Designing a minibinder against RsfS

The site on the ribosomal silencing factor RsfS from Lachnospiraceae poses a mixed chemical problem. Aromatic and aliphatic side chains lie close to a row of acids, so a binder must cover greasy surface without stranding charged groups away from water.

Target sequence: MANTLDIAKFIKKTLEEKKGENIDIIDISNVSIIADYFVVASASNLTQLEAMKKDLEEKLYREYQMDPKDVEGRRSSTWVLLDYGDIVIHLFTREARDFYNLERIWKDGKMIEA

Starting binder: QELEERQIEEILALIMELARKLMELRKKLKKLEEEEEEDEELLEELEEEEEEIETDLRILIYLAKKLINR

Predicted structure:
């Protein structure tokens, strides 16, 4: 049985194969109750973002029999959220990612382990 | 504790900013829809912007709820 980090790495690999940009895995387990990991990625356009979303849903189902608990965002959305429980995936266009700077909100928490 | 409060505060600030933008956009849409000769291209553009803001707002609210609901 794959552990949560292995699944997060699989998600990152899937996004890389779809040419996702700046793909970060953020361990938030010690600083937030939302999930264990955020996976954050950028797409260069909405068509690529939708392709990334569809490929993730397909491969997570095929490889891990996982369906999302919730999906926010539609085909033309500049920000899509896929909630898999212990892992929450954020897909952005570049501009939306810079505007929200979401990983910064949770990045400070990782350093609290020290 | 302190980090959770900062996370909540930052998300709420984004929610308030988007809510303000959405209110202004809806005022523009209502005014445009009341005109006898509607600019269909502009109306469609503003409706697409409205949907984008609504989606982003739903995501922010979703995250805020998870932070508040343990």
């Amino acid at each position: 049985m794959a552990n949560t980090l292995d699944i997060a790495k699989f998600i990152k690999k899937t996004l890389e194969e779809k040419k996702g940009e700046n793909i970060d895995i953020i361990d938030i387990s010690n600083v937030s109750i939302i999930a264990d990991y955020f996976v954050v990625a950028s797409a260069s356009n909405l068509t690529q973002l939708e392709a990334m979303k569809k490929d993730l849903e397909e491969k997570l189902y095929r490889e891990y029999q996982m369906d999302p608990k919730d999906v926010e965002g539609r085909r033309s959305s500049t920000w899509v959220l896929l909630d898999y429980g212990d892992i929450v995936i954020h897909l952005f266009t570049r501009e939306a990612r810079d505007f929200y700077n979401l990983e910064r909100i949770w990045k400070d928490g990782k350093m609290i382990e020290a | 504790q302190e980090l959770e409060e900062r996370q909540i505060e930052e998300i709420l600030a984004l929610i308030m900013e988007l809510a303000r933008k959405l209110m202004e956009l809806r005022k523009k849409l209502k005014k445009l829809e009341e005109e006898e000769e509607e600019d269909e291209e502009l109306l469609e553009e503003l409706e697409e912007e409205e949907e984008e803001i609504e989606t982003d707002l739903r995501i922010l609210i979703y995250l805020a709820k998870k932070l508040i609901n343990r």

The structures and effects on binding described here are a model's informed guesses, and none has been measured.

The binder has two helices. The first lies against the target's V31, Y100, I105 and W106, while the second crosses strands bearing the target's D70, E72, W79, L81, D83 and H90. Every change is made in the binder, starting from the best design so far, called the parent.

The first design, L60F, is predicted to bind more weakly than the parent. In helix 2, the leucine rests on the target's W79. The ring also reaches the target's Y100, but binder L14, R58 and L63 each lose a contact, suggesting that the bulk unsettles its neighbours.

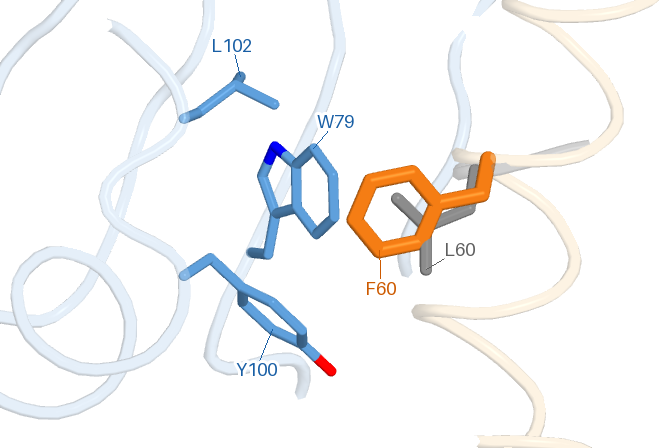
L60F beside target W79, Y100 and L102, with the old side chain gray, the new one orange and target residues blue. The close-ups each come from a single predicted structure, whose polar contacts are dashed; only those that persist from model to model count as bonds in the text.

R6F, E48I and Y62K together improve predicted engagement, and this design becomes the parent. F6 trades a salt bridge to the target's D108 for packing on its I105. K62 gives up tyrosine's contacts with target L81 and D83 and pairs with the acids D70 and E72, a natural match for lysine. Position 48 makes no steady contact either way. The credit cannot be divided among the changes.

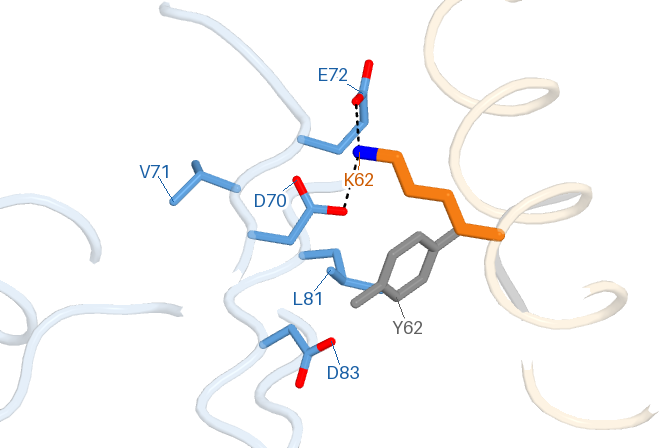
Y62K with target D70, E72, L81 and D83.

Per the model, T55Y, K62H and R70K severely impair recognition, leaving no reliable placement for the binder. Histidine is shorter than lysine and mostly neutral, so it may fail to pair with the target's D70 and E72. Tyrosine may also crowd a spot where threonine only grazes the target.

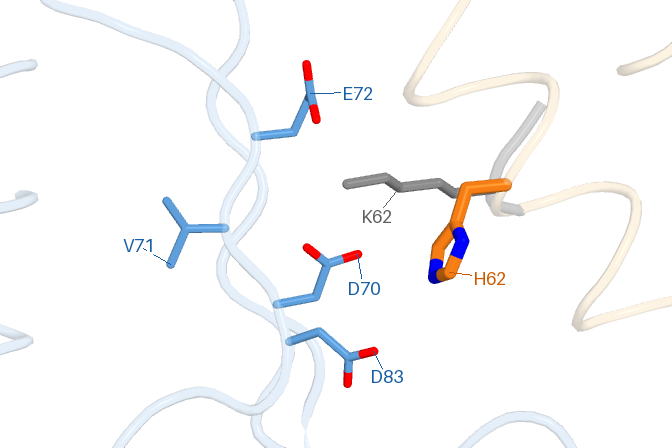
K62H overlaid on the parent's pose, near target D70, E72 and D83.

With L3F, E10Q, E17R and R58F, predicted recognition is far poorer than in the parent. F3 still touches the target's V31, and R17 settles against its F99. However, Q10 and F58 forfeit salt bridges to target R104 and E72, which may contribute to the decline.

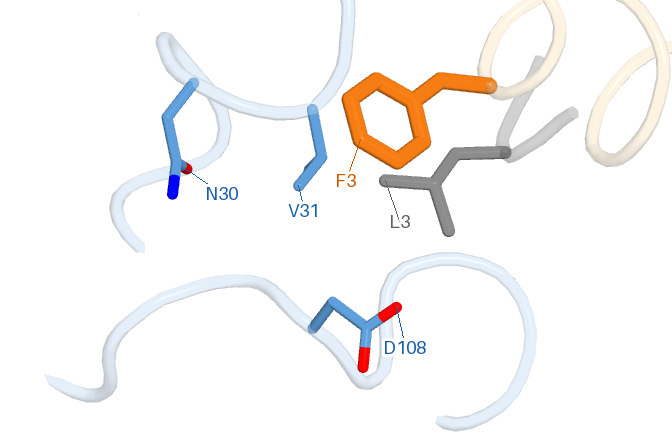
L3F near target N30, V31 and D108.

The design with Q7G, I11V and L18R is expected to bind far more weakly, and the model cannot place it with confidence. In the parent, these helix 1 residues cover the target's I105, W106 and Y100. Glycine and valine offer less packing surface, and glycine also tends to loosen a helix.

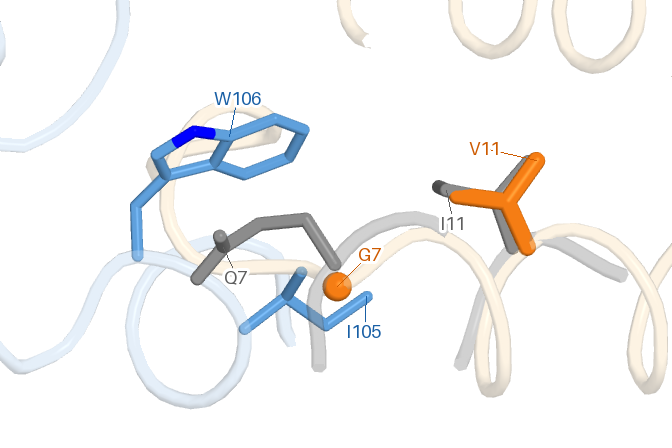
Q7G and I11V overlaid on the parent's pose, beside target I105 and W106.

The computed effect of R70E is about neutral, and the parent stays. Either side chain at the binder's tail leans on the target's I33, so this contact probably depends little on charge.

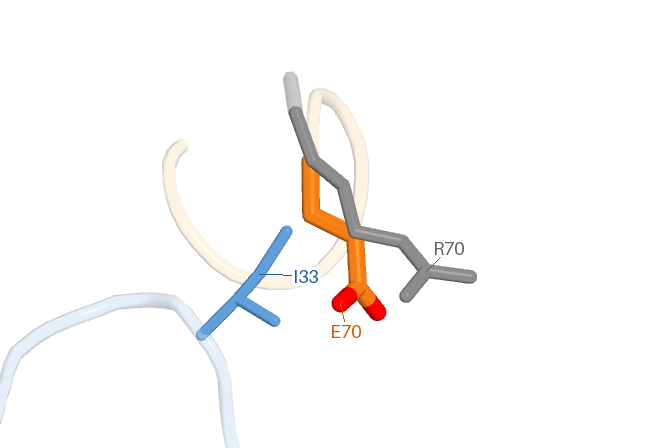
R70E beside target I33.

The model suggests that L63F greatly impairs recognition. Leucine in helix 2 touches the target's W79 and H90, whereas phenylalanine leaves W79 and reaches I34, F38 and L81 as well as H90. The broader contacts do not explain the loss.

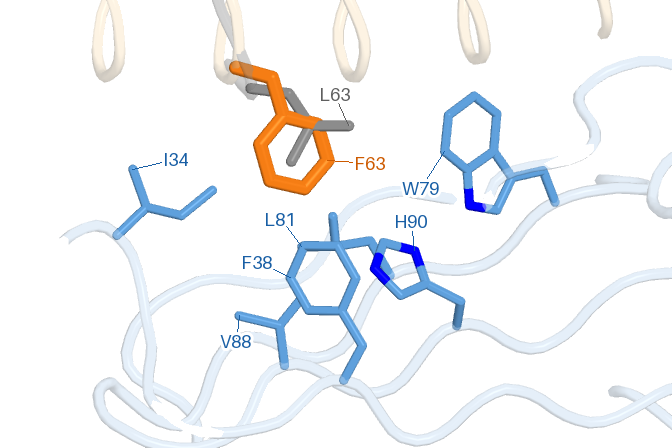
L63F among target I34, F38, W79, L81, V88 and H90.

With E4L, E10N and R58F, modelled recognition is far poorer. L4 finds no steady partner, N10 replaces the salt bridge to target R104 with a hydrogen bond, and F58 cannot pair with target E72. Both designs containing R58F fare badly, though neither isolates it.

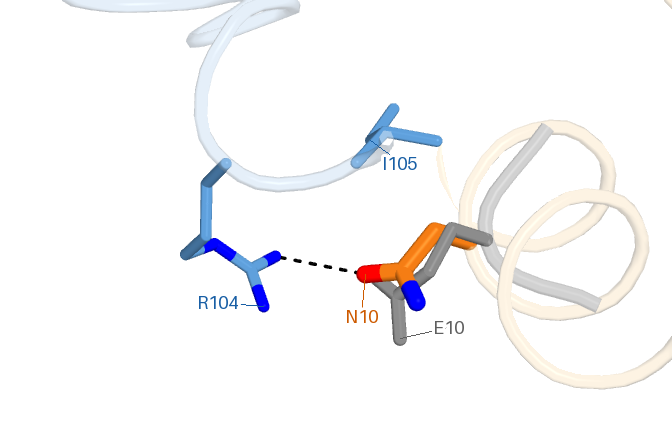
E10N beside target R104 and I105.

Combining E10Q, L18D, E52Q and L63F gives stronger predicted binding, and all are carried forward. Q10 loses the salt bridge to target R104 but stays on I105. D18 adds a hydrogen bond to the target's Y100, while Q52 bonds to the backbone of target S76 and rests on T78. F63 reaches the same residues as it did alone, when it fared badly. Its value therefore seems to depend on the surrounding sequence, and the new polar contacts may help accommodate it.

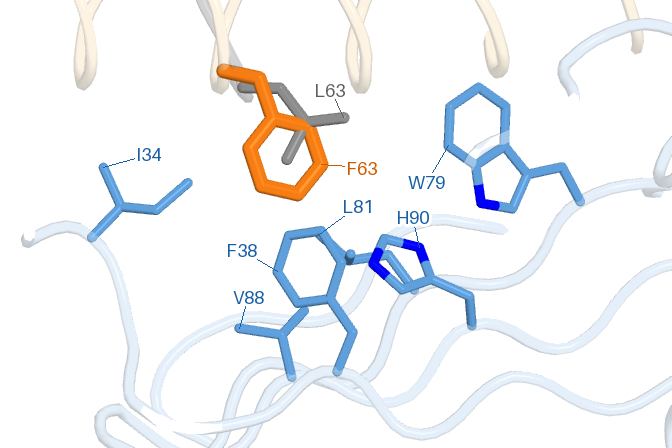
L63F in the combined design, among target I34, F38, W79, L81, V88 and H90.

E17D, Q52L, K62E and L67E sharply reduce predicted engagement, and no dependable pose emerges. E62 would face the target's acidic D70 and E72, and E67 would put a charge against its greasy I34. The side chain of L52 also cannot hydrogen-bond to target S76. Any of these could be responsible.

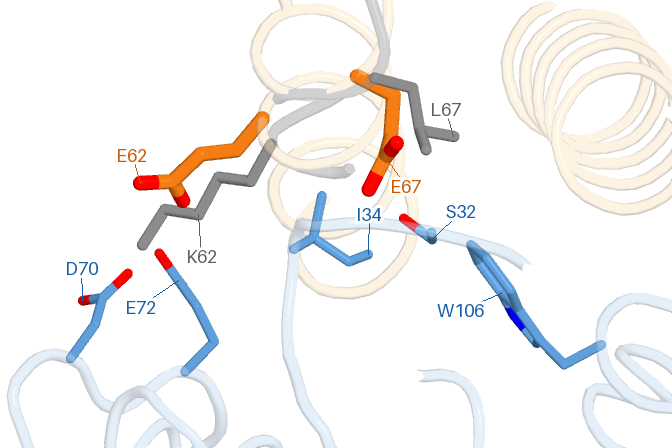
K62E and L67E overlaid on the parent's pose, near target S32, I34, D70, E72 and W106.

Per the model, L3P probably enhances recognition, and it joins the parent. Position 3 moves from the target's V31 to its D108. Binder Q7 exchanges its hydrogen bond to the backbone of target I105 for bonds to the V31 backbone, S32 and W106. Proline is often tolerated in a helix's first turn, and here it may help seat that glutamine.

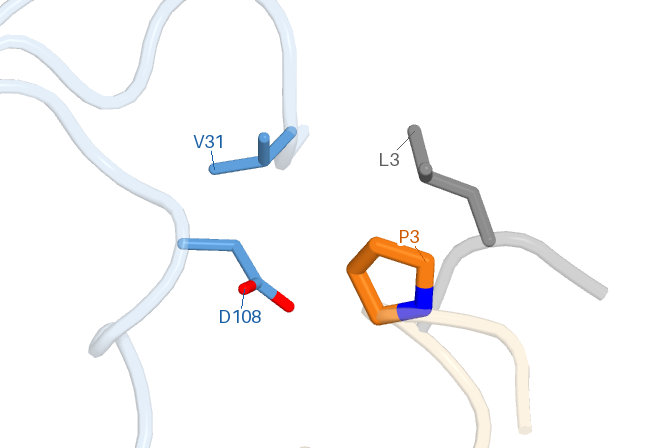
L3P near target V31 and D108, with the old binder overlaid on the new pose.

With F6Q, I48Y and Q52W, predicted recognition is far poorer. Q6 loses the ring's packing on target I105 and K107, and Y48 makes no steady contact. W52 leaves target S76 and T78 for A96, F99 and Y100, while binder E51 loses its salt bridge to target R74. The large ring may pull this part of helix 2 out of place.

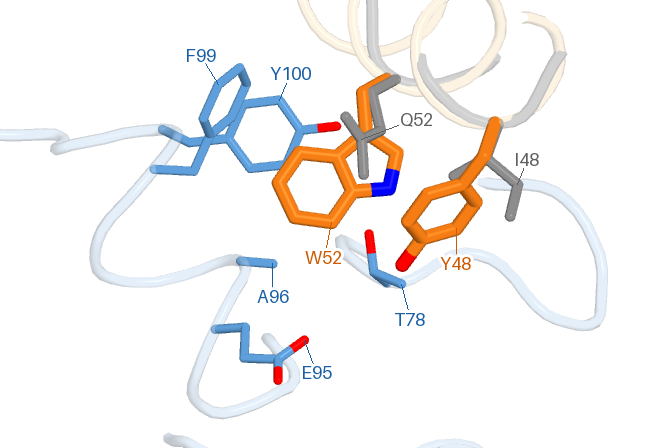
Q52W and I48Y with target T78, E95, A96, F99 and Y100, the old binder overlaid on the new pose.

The design with F6I, Q7L and K62E is expected to bind far more weakly and has no trustworthy pose. Leucine cannot reproduce glutamine's hydrogen bonds to the target's V31, S32 and W106, and E62 again sets an acid against acids.

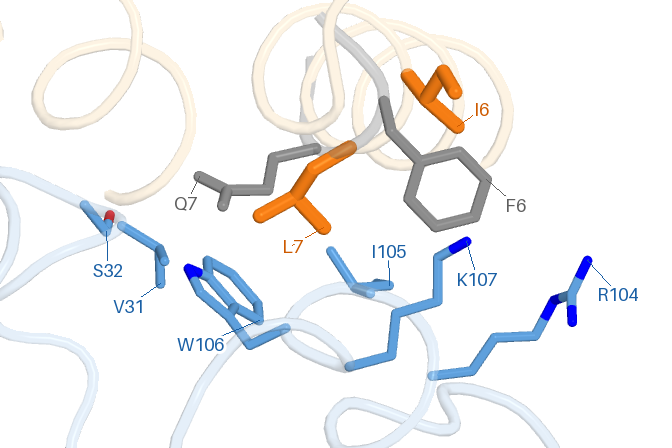
Q7L and F6I overlaid on the parent's pose, near target V31, S32, I105, W106 and K107.

Computed engagement falls steeply with P3L, Q7L, D56S and K66Q. L3 undoes the earlier gain from proline, and L7 still covers target I105 and W106 but loses its hydrogen bonds. S56 keeps aspartate's contacts with target W79 and Y100. Q66 gives up the salt bridge to target D83, which binder K62 takes over while leaving E72. Lost polar pairing is a plausible cause.

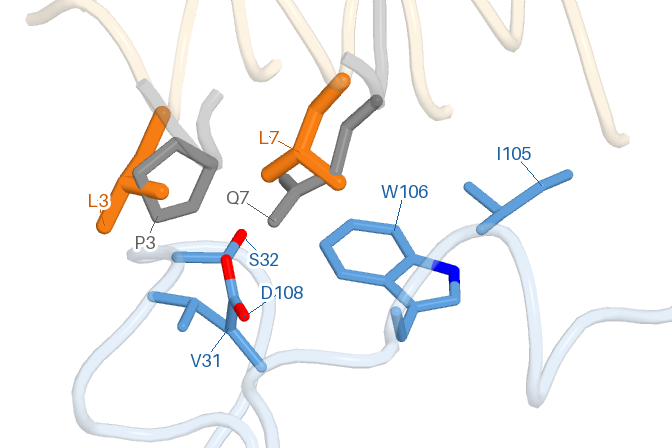
Q7L and P3L near target V31, S32, I105, W106 and D108.

In the model, I59L alone severely impairs recognition, leaving the binder's position uncertain. Isoleucine in helix 2 fits against the target's E72, W79 and L81. Leucine has the same size but branches farther from the backbone, so shape seems to matter here beyond greasiness.

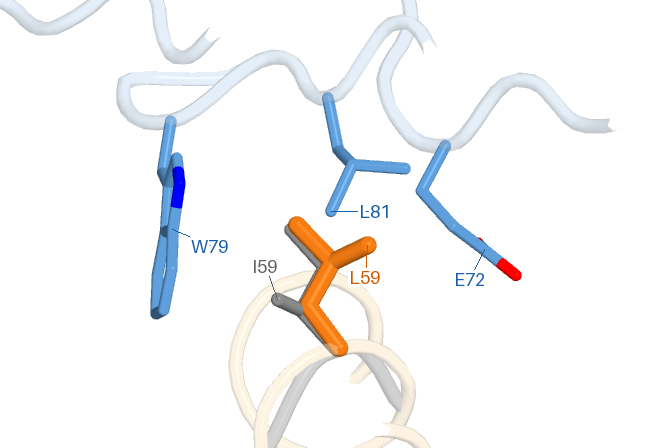
I59L overlaid on the parent's pose, beside target E72, W79 and L81.

With Q7R, K21A, I48V and F63M, predicted recognition is far poorer, with no convincing pose. Positions 21 and 48 only brush the target, so suspicion falls on the others. Arginine may be too long for glutamine's bonding arrangement, and methionine lacks the flat ring that meets target F38 and H90.

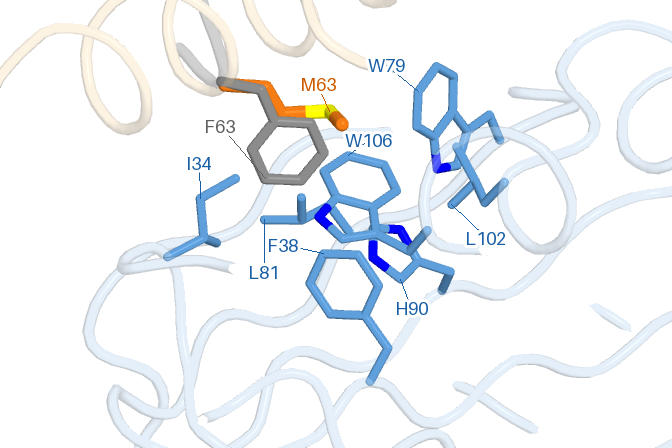
F63M overlaid on the parent's pose, among target I34, F38, W79, L81, H90, L102 and W106.

L14I, I48V, F63Y and K66Q give far weaker expected binding, and the model settles on no placement. Y63 would bring a hydroxyl into largely greasy surroundings, and Q66 cannot form a salt bridge with target D83. I14 may also fit differently against target F99 and Y100.

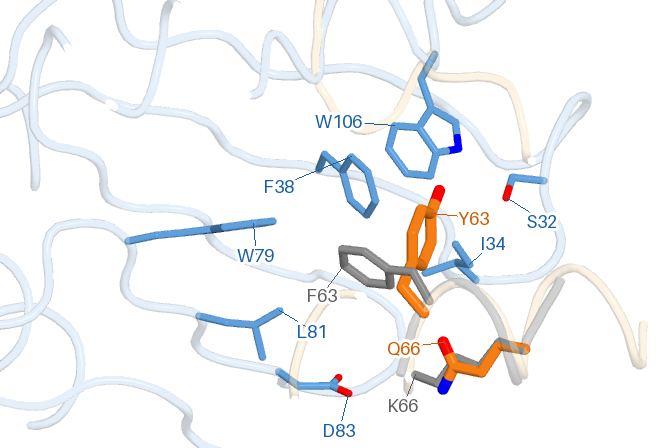
F63Y and K66Q overlaid on the parent's pose, near target S32, I34, F38, W79, L81, D83 and W106.

D18N, R58Y, I59Y and K62R greatly reduce predicted engagement, again without a reliable pose. N18 and R62 are conservative changes, but Y58 removes the charge paired with target E72, and Y59 puts a large ring where even leucine fares badly.

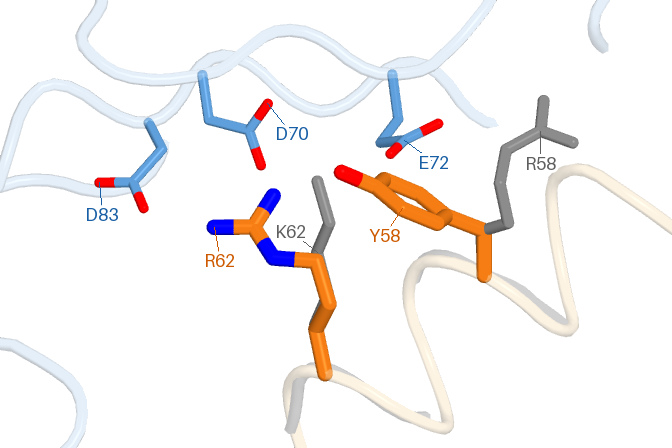
R58Y and K62R overlaid on the parent's pose, near target D70, E72 and D83.

The best design overall is the one that introduces L3P, and it also carries R6F, E10Q, L18D, E48I, E52Q, Y62K and L63F. It is predicted to bind far better than the starting binder, with a confidently modelled interface.

Final binder: QEPEEFQIEQILALIMEDARKLMELRKKLKKLEEEEEEDEELLEELEIEEEQIETDLRILIKFAKKLINR

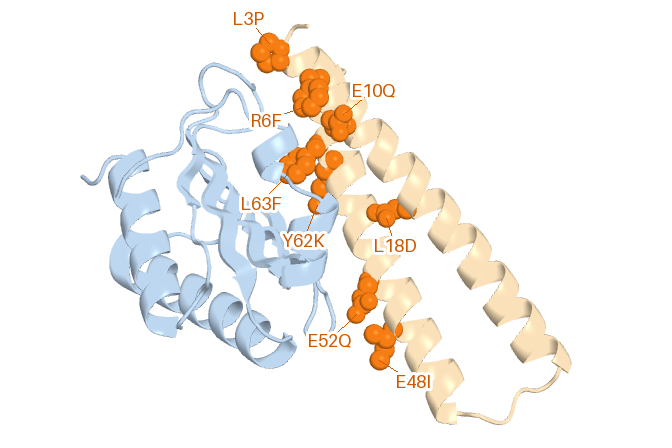
The final complex, with the target pale blue, the binder pale orange and side chains that differ from the start as orange spheres.

The predictions favor a closely fitted greasy centre on helix 2, with I59 and L60 against the target's W79 and L67 against its I34. F63 suits the patch around target F38 and H90, but only in combination with other changes. Beside this centre, they favor positive side chains at binder positions 58, 62 and 66, facing target E72, D70 and D83.

On helix 1, they favor P3, hydrophobic F6, I11 and L14 over the target's I105, W106, F99 and Y100, and a hydrogen-bonding glutamine at position 7. Binder D18, Q52 and D56 supply further hydrogen bonds to target Y100 and the S76 backbone, while position 70 tolerates either charge. The predictions argue against reshaping position 59 or enlarging position 60 and, less certainly because the changes come in groups, against replacing Q7, removing the positive charges, or placing an acid opposite the target's acids.